# A minibinder for a bacterial LysR-type helix-turn-helix protein

The target, a bacterial HTH LysR-type domain-containing protein, possibly represented by a single domain: MREFVMDLKVKWWLEKDGGLVLGKGRCMLLEAIDQQGSLREAARICGISYRAAWGKLRASEERLGEALAKSQPGKRGMKITPRARQLLKVFHSIDQKLEEATAAIVKKSLEE

The starting design, a 72-residue minibinder: SESVKLEIELKPPEDESEEEAIKILLEIAMAALSVIDSDDPNIRERLQEAIKKGNVKFSYDDGRWRLVLIAQ

This is the structural model for those sequences.
Amino acid sequence: MREFVMDLKVKWWLEKDGGLVLGKGRCMLLEAIDQQGSLREAARICGISYRAAWGKLRASEERLGEALAKSQPGKRGMKITPRARQLLKVFHSIDQKLEEATAAIVKKSLEE
Amino acid sequence: SESVKLEIELKPPEDESEEEAIKILLEIAMAALSVIDSDDPNIRERLQEAIKKGNVKFSYDDGRWRLVLIAQ
Repeated sequence: MREFVMDLKVKWWLEKDGGLVLGKGRCMLLEAIDQQGSLREAARICGISYRAAWGKLRASEERLGEALAKSQPGKRGMKITPRARQLLKVFHSIDQKLEEATAAIVKKSLEE
Repeated sequence: SESVKLEIELKPPEDESEEEAIKILLEIAMAALSVIDSDDPNIRERLQEAIKKGNVKFSYDDGRWRLVLIAQ
């Protein structure tokens, strides 16, 4: 009796004009900003420099033409926008459905 | 223009042929695109077009098959 072992990893992301707009990494950064209220702390959690985090955030905003996080003048605080919160929900919903649909295909293939 | 990038990595059973591994990857790619753009009635045609344009790349490394797809 033989068992087939099959590993599946699926990754997807959105680009506009050849540049990254949103993927798992950018979603993790936005979530960290939401949790911490601070880009500096969010960058630390994501394992990147403050300047890299700022650059990634602004690049996505420029490509979308919409703000995703806003700082308060003279303060450390930063909040994600309602638009960013909407995008996070959509991305996670699609990601969950993708995992389910693709895992079903692999399971079916093993049963044949 | 907007596009979706999809990367799929699969380690199939040892006795699976290259042709069968590629078929499984393409089925997974089609299912993934259907989830991401559920309102597109022409997903199969878009995948075929992407293949013709060279926007689908396959690679193999150490028992793992990889498909990278650019869908517009």

The site combined a target strand, Leu8 to Lys16, with its flanking loops and a helix face running from Ile94 to Ser109. The binder's first strand paired with the target strand through backbone hydrogen bonds, while its first helix lay against the target helix. All structures and binding outcomes here were computed, not measured. Each variant was made from, and compared with, the best design so far, called the working design.

## Alanine 32 to asparagine

Changing alanine 32 to asparagine, in the binder's first helix, was expected to reduce affinity sharply. The alanine had only grazed target Leu98, and the variant had no reliable bound structure. A polar amide probably fitted poorly beside this hydrocarbon surface, where it would shed water without finding hydrogen-bond partners.

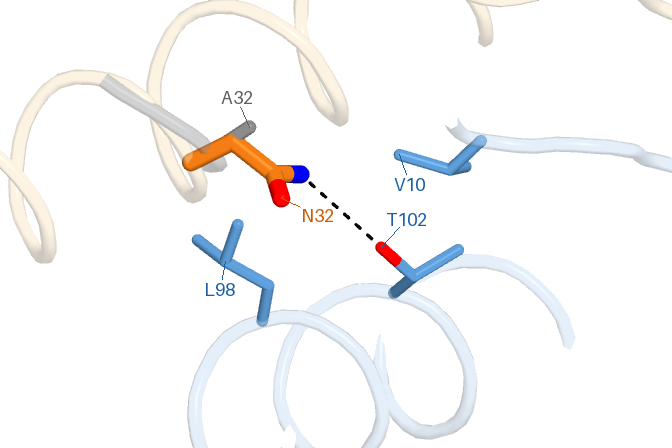
Alanine 32 to asparagine near target Val10, Leu98 and Thr102, with the old side chain gray, the new one orange and target residues blue. The close-ups each come from a single predicted structure, whose polar contacts are dashed; the description keeps to bonds found in a majority of the models.

## Valine 4 to arginine and proline 13 to glutamate

Together, valine 4 to arginine and proline 13 to glutamate were expected to reduce affinity greatly. Binder Val4, in the first strand, had lightly touched target Trp12, Trp13 and Leu14, while Pro13, in the following loop, had rested on target Phe4 and Met6. No dependable pose emerged. Both edits put charge beside nonpolar groups, so either could have been responsible.

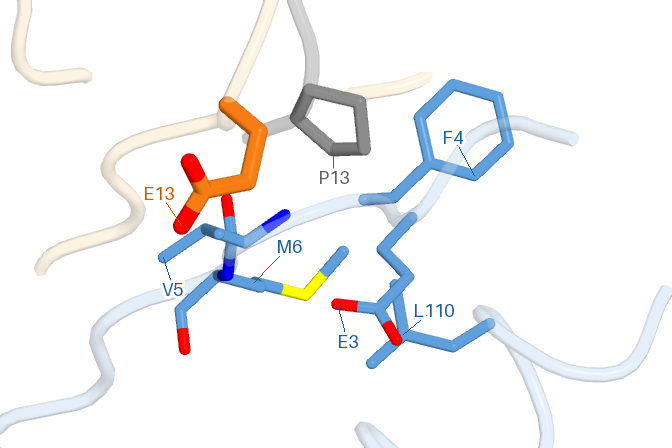
Proline 13 to glutamate, overlaid on the earlier pose, with target Phe4, Val5 and Met6.

## Glutamate 7 to glutamine and proline 12 to glutamate

A plain reduction in affinity was expected from glutamate 7 to glutamine with proline 12 to glutamate. Binder Glu7 had made a backbone hydrogen bond to target Lys11 and lain against target Trp13; Pro12 had brushed target Val5 and Met6. The variant's placement was uncertain. Removing a negative charge near the lysine or loosening the proline-stiffened loop might each have carried a cost.

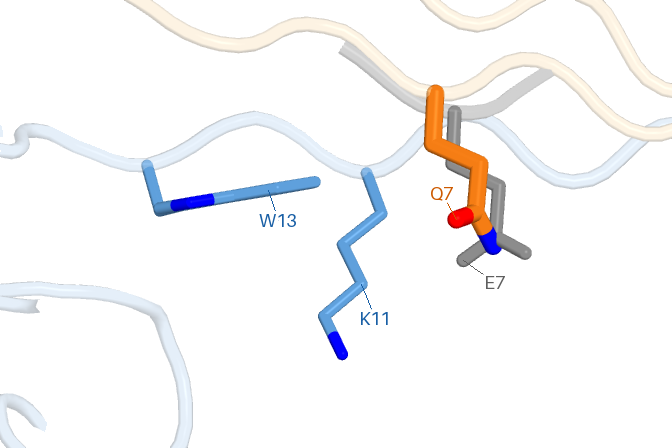
Glutamate 7 to glutamine beside target Lys11 and Trp13.

## Glutamate 9 to arginine and alanine 32 to glutamate

The variant combining glutamate 9 to arginine with alanine 32 to glutamate was expected to have much lower affinity. It could not be placed with confidence. Binder Glu9 had paired through its backbone with target Lys9, which an arginine might repel. Glutamate at 32 would bring charge toward target Leu98, echoing the asparagine variant, although the two effects were not separated.

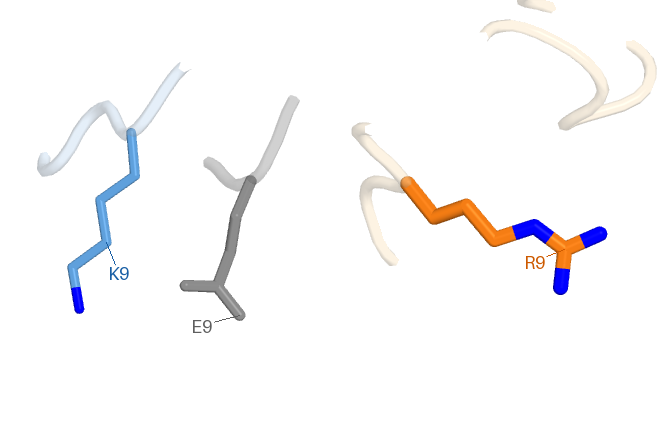
Glutamate 9 to arginine, overlaid on the earlier pose, beside target Lys9.

## Proline 12 to serine and valine 35 to methionine

Proline 12 to serine, paired with valine 35 to methionine, was expected to reduce affinity substantially. Binder Val35, in the first helix, had sat against target Lys97 and Leu98, and the variant gave no trustworthy complex. Methionine is nonpolar but longer and more flexible than valine, and may have fitted badly. Alternatively, the loop may again have suffered from losing Pro12.

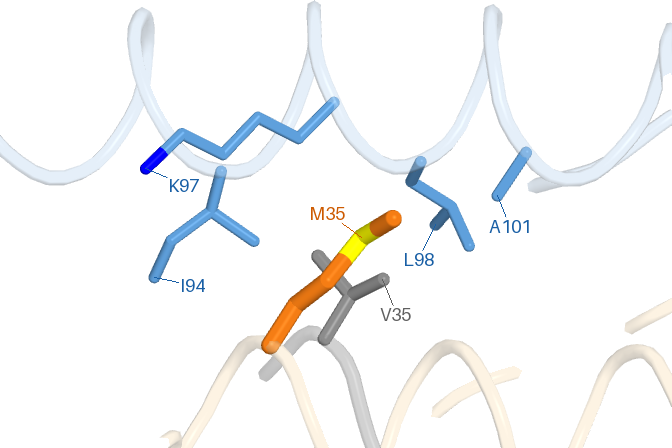
Valine 35 to methionine among target Ile94, Lys97, Leu98 and Ala101.

## Valine 35 to isoleucine

On its own, valine 35 to isoleucine was expected to enhance affinity. Binder Ile35 kept the contacts with target Lys97 and Leu98 and also reached target Ile94. Isoleucine retains valine's branched shape while adding one carbon, which apparently covered more of the nonpolar helix face without crowding it. This variant became the working design.

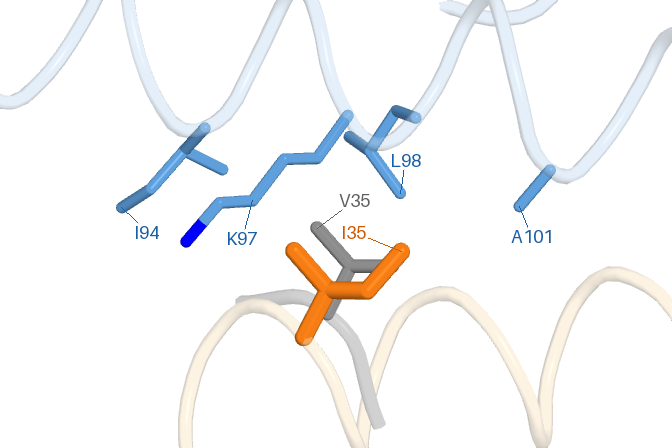
Valine 35 to isoleucine among target Ile94, Lys97, Leu98 and Ala101.

## Leucine 6 to methionine and glutamate 7 to alanine

Affinity was expected to fall steeply with leucine 6 to methionine and glutamate 7 to alanine, neighbors in the first strand. Binder Met6 lay against target Trp12, which the leucine had only skimmed. Ala7 preserved the backbone bond to target Lys11 and the contact with target Trp13, while binder Val4 lost its packing on target Leu14. These modest shifts did not explain so large a predicted loss.

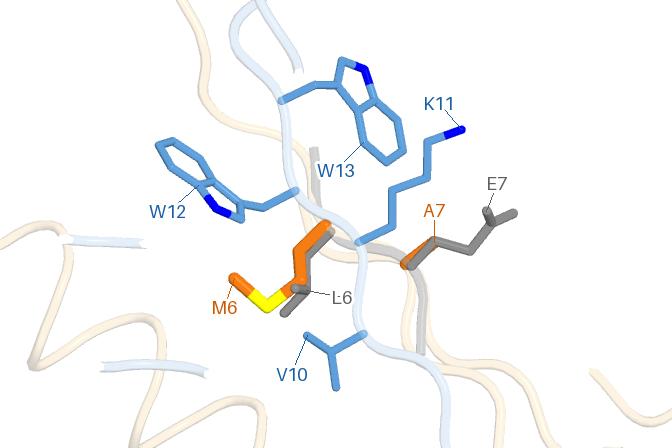
Leucine 6 to methionine and glutamate 7 to alanine, with target Val10, Lys11, Trp12 and Trp13.

## Lysine 5 to phenylalanine and alanine 32 to tyrosine

Lysine 5 to phenylalanine together with alanine 32 to tyrosine was expected to enhance affinity. Binder Phe5 gave up the lysine's salt bridge to target Glu15, but still lay against that residue and target Trp13, with the backbone bond intact. Tyr32 packed against target Trp12 and Leu98, bridging the target's strand and helix, and binder Val4 shifted from target Leu14 to Trp12.

An aromatic ring plausibly filled space that alanine had left open, offering nonpolar surface that asparagine and glutamate lacked. Neither edit could be credited alone, and both entered the working design.

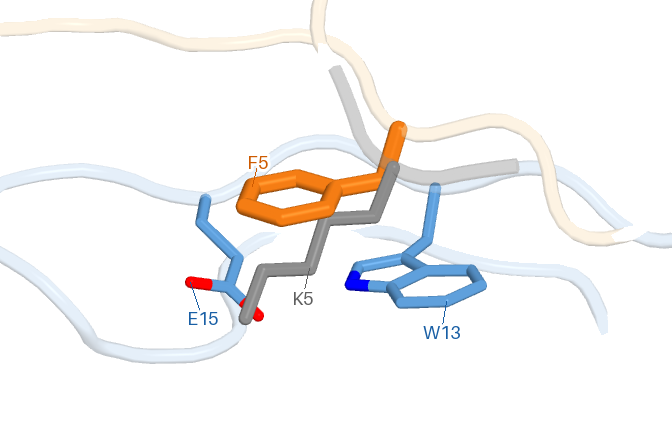
Lysine 5 to phenylalanine beside target Trp13 and Glu15.

## Phenylalanine 5 to leucine and glutamate 16 to methionine

A gain in affinity was expected for phenylalanine 5 to leucine with glutamate 16 to methionine. Binder Leu5 made the same contacts with target Trp13 and Glu15 as the ring had. In the binder's loop, Glu16 had scarcely reached target Ser109, whereas Met16 settled against target Met6. This new nonpolar contact was a possible source of the gain, though the edits came together. Both were carried forward.

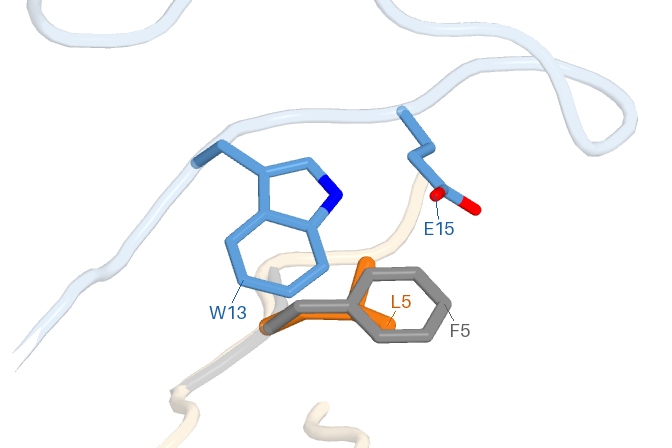
Phenylalanine 5 to leucine beside target Trp13 and Glu15.

## Glutamate 9 to isoleucine and isoleucine 28 to alanine

Glutamate 9 to isoleucine with isoleucine 28 to alanine was expected to leave affinity about the same. Binder Ile9 retained the backbone bond to target Lys9. In the first helix, Ile28 had nestled among target Leu8, Thr102 and Ile105, but Ala28 only brushed Ile105.

Binder Lys11, Ile24 and Glu27 also lost packing on target Asp7, Ser109 and Ile105, respectively. Meanwhile, binder Tyr32 gained target Val10 and Ala101, and binder Val4 regained target Leu14, perhaps offsetting those losses. The edits were not kept.

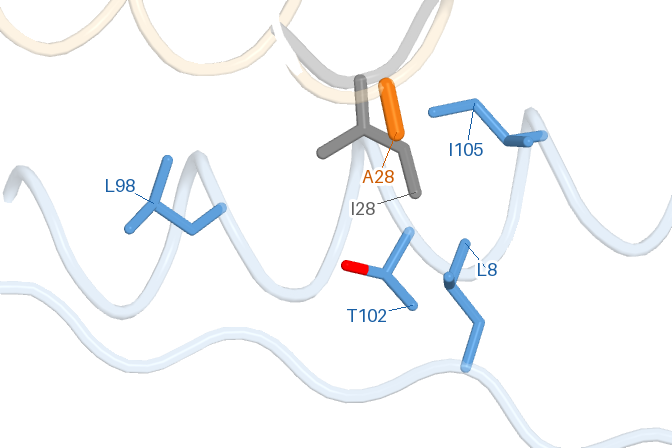
Isoleucine 28 to alanine among target Leu8, Leu98, Thr102 and Ile105.

## Glutamate 2 to isoleucine and leucine 5 to phenylalanine

Little change in affinity was expected from glutamate 2 to isoleucine with leucine 5 to phenylalanine. Binder Ile2 added target Leu14 to the existing contact with target Lys16, and Phe5 matched the leucine's contacts. Binder Val4 and Ile8 gained packing on target Leu14 and Val10, respectively. However, binder Ser1 lost its hydrogen bonds to target Asp17, and Met16 left target Met6. The exchange appeared roughly even, and the working design stood.

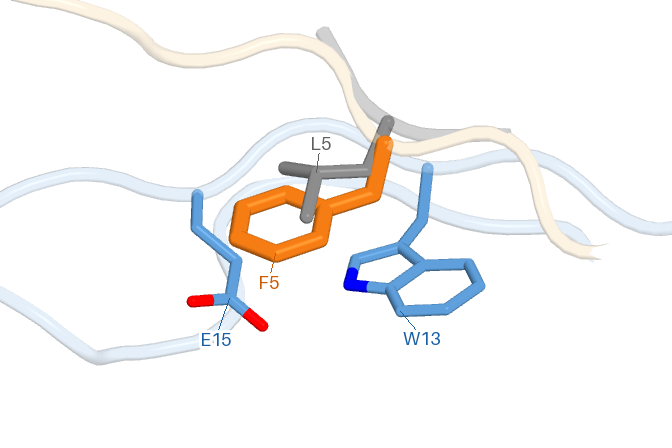
Leucine 5 to phenylalanine, from the variant also carrying isoleucine 2, with target Trp13 and Glu15.

## Leucine 5 to phenylalanine

Made alone, leucine 5 to phenylalanine was expected to leave affinity essentially unchanged. The contacts with target Trp13 and Glu15 persisted, although binder Lys11 no longer packed on target Asp7. Since leucine and phenylalanine performed alike here, the earlier gain most likely came from glutamate 16 to methionine. Leu5 was retained.

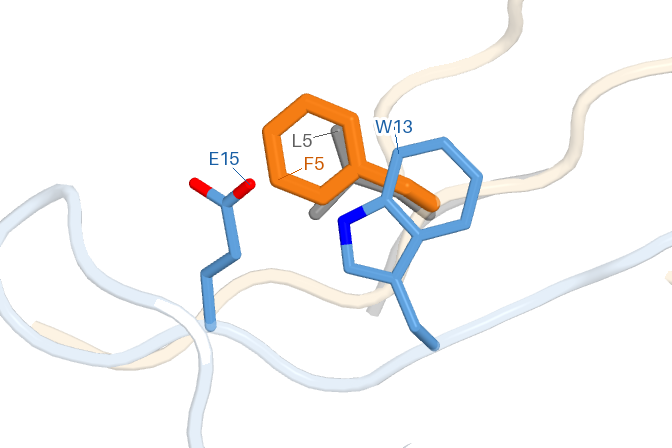
Leucine 5 to phenylalanine as a single edit, with target Trp13 and Glu15.

## Leucine 10 to isoleucine and glutamate 27 to tryptophan

Combining leucine 10 to isoleucine with glutamate 27 to tryptophan was expected to reduce affinity markedly. Binder Leu10, in the first strand, had fitted against target Met6 and Leu8, and Glu27, in the first helix, against target Ile105. No convincing pose was found. Branching closer to the backbone may have spoiled the fit at 10, or the bulky indole may have crowded the target helix.

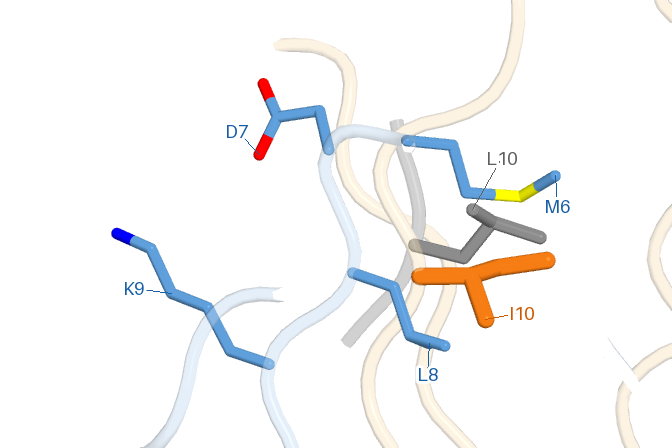
Leucine 10 to isoleucine, overlaid on the earlier pose, with target Met6, Asp7, Leu8 and Lys9.

## Leucine 5 to valine

No appreciable change in affinity was expected from leucine 5 to valine. Binder Val5 kept the backbone bond to target Trp13 and still contacted Trp13 and Glu15. Elsewhere, binder Val4 gained target Leu14 and binder Ile28 lost target Thr102. Position 5 thus seemed tolerant of nonpolar side chains of quite different sizes. The working design kept its leucine.

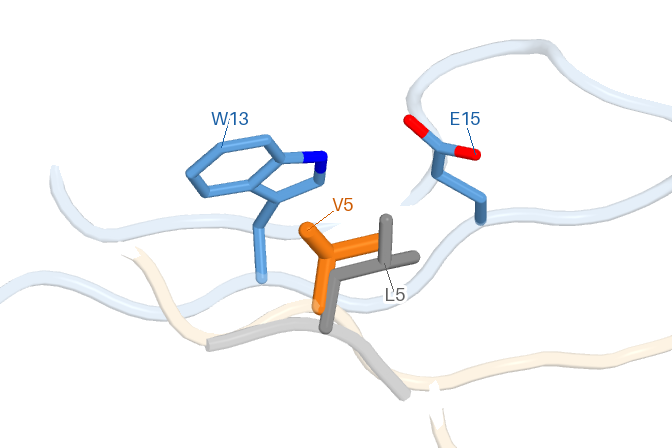
Leucine 5 to valine beside target Trp13 and Glu15.

## Serine 3 to glutamate

The single edit serine 3 to glutamate was expected to cause a large reduction in affinity. Binder Ser3 had paired through its backbone with target Glu15, and the variant lacked a reliable pose. Glutamate can make the same backbone bond, so the likelier cause was its longer, negatively charged side chain approaching target Glu15 and Asp17.

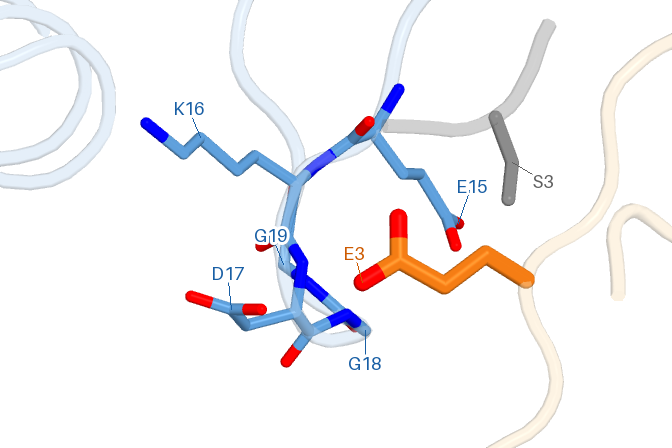
Serine 3 to glutamate, overlaid on the earlier pose, with target Glu15, Lys16 and Asp17.

## Glutamate 7 to threonine and leucine 10 to glutamine

Glutamate 7 to threonine with leucine 10 to glutamine was expected to reduce affinity severely. The variant's binding mode was unresolved. Threonine removed the negative charge near target Lys11, while glutamine put a polar group where leucine had met target Met6 and Leu8. Every variant altering either position had fared worse, but always with another edit present.

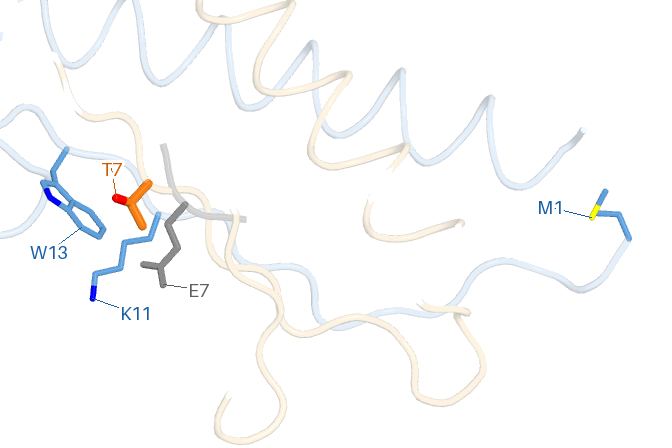
Glutamate 7 to threonine with target Met1, Lys11 and Trp13.

## What the predictions favor

The best design overall carried lysine 5 to leucine, glutamate 16 to methionine, alanine 32 to tyrosine and valine 35 to isoleucine. Its interface was modelled with confidence, and it was expected to have much higher affinity than the starting design.

Its sequence: SESVLLEIELKPPEDMSEEEAIKILLEIAMAYLSIIDSDDPNIRERLQEAIKKGNVKFSYDDGRWRLVLIAQ

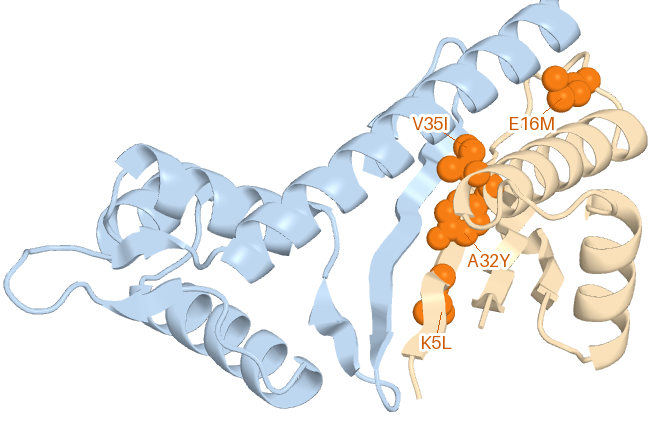
The whole final complex, with the target pale blue, the binder pale orange and side chains that differ from the start as orange spheres.

The predictions favor a binder that pairs its backbone with target Asp7 through Asp17, using positions 1, 3, 5, 7, 9 and 11, and covers the adjoining nonpolar surface. On the binder's helix, they favor isoleucine at 35 against target Ile94, Lys97 and Leu98. Tyrosine at 32, spanning target Trp12 and Leu98, also appears suitable, though it was never tested alone. Methionine at 16 appears to suit target Met6. Position 5 accepts valine, leucine or phenylalanine over target Trp13 and does not seem to need a salt bridge.

The clearest things to avoid are asparagine at 32 and glutamate at 3, which suggests keeping small polar groups away from target Leu98 and negative charge away from target Glu15. Paired edits give more tentative grounds for keeping the binder's Val4, Leu6, Glu7, Leu10, Pro12, Pro13 and Glu27, and for avoiding arginine at 9, glutamate at 32 and methionine at 35.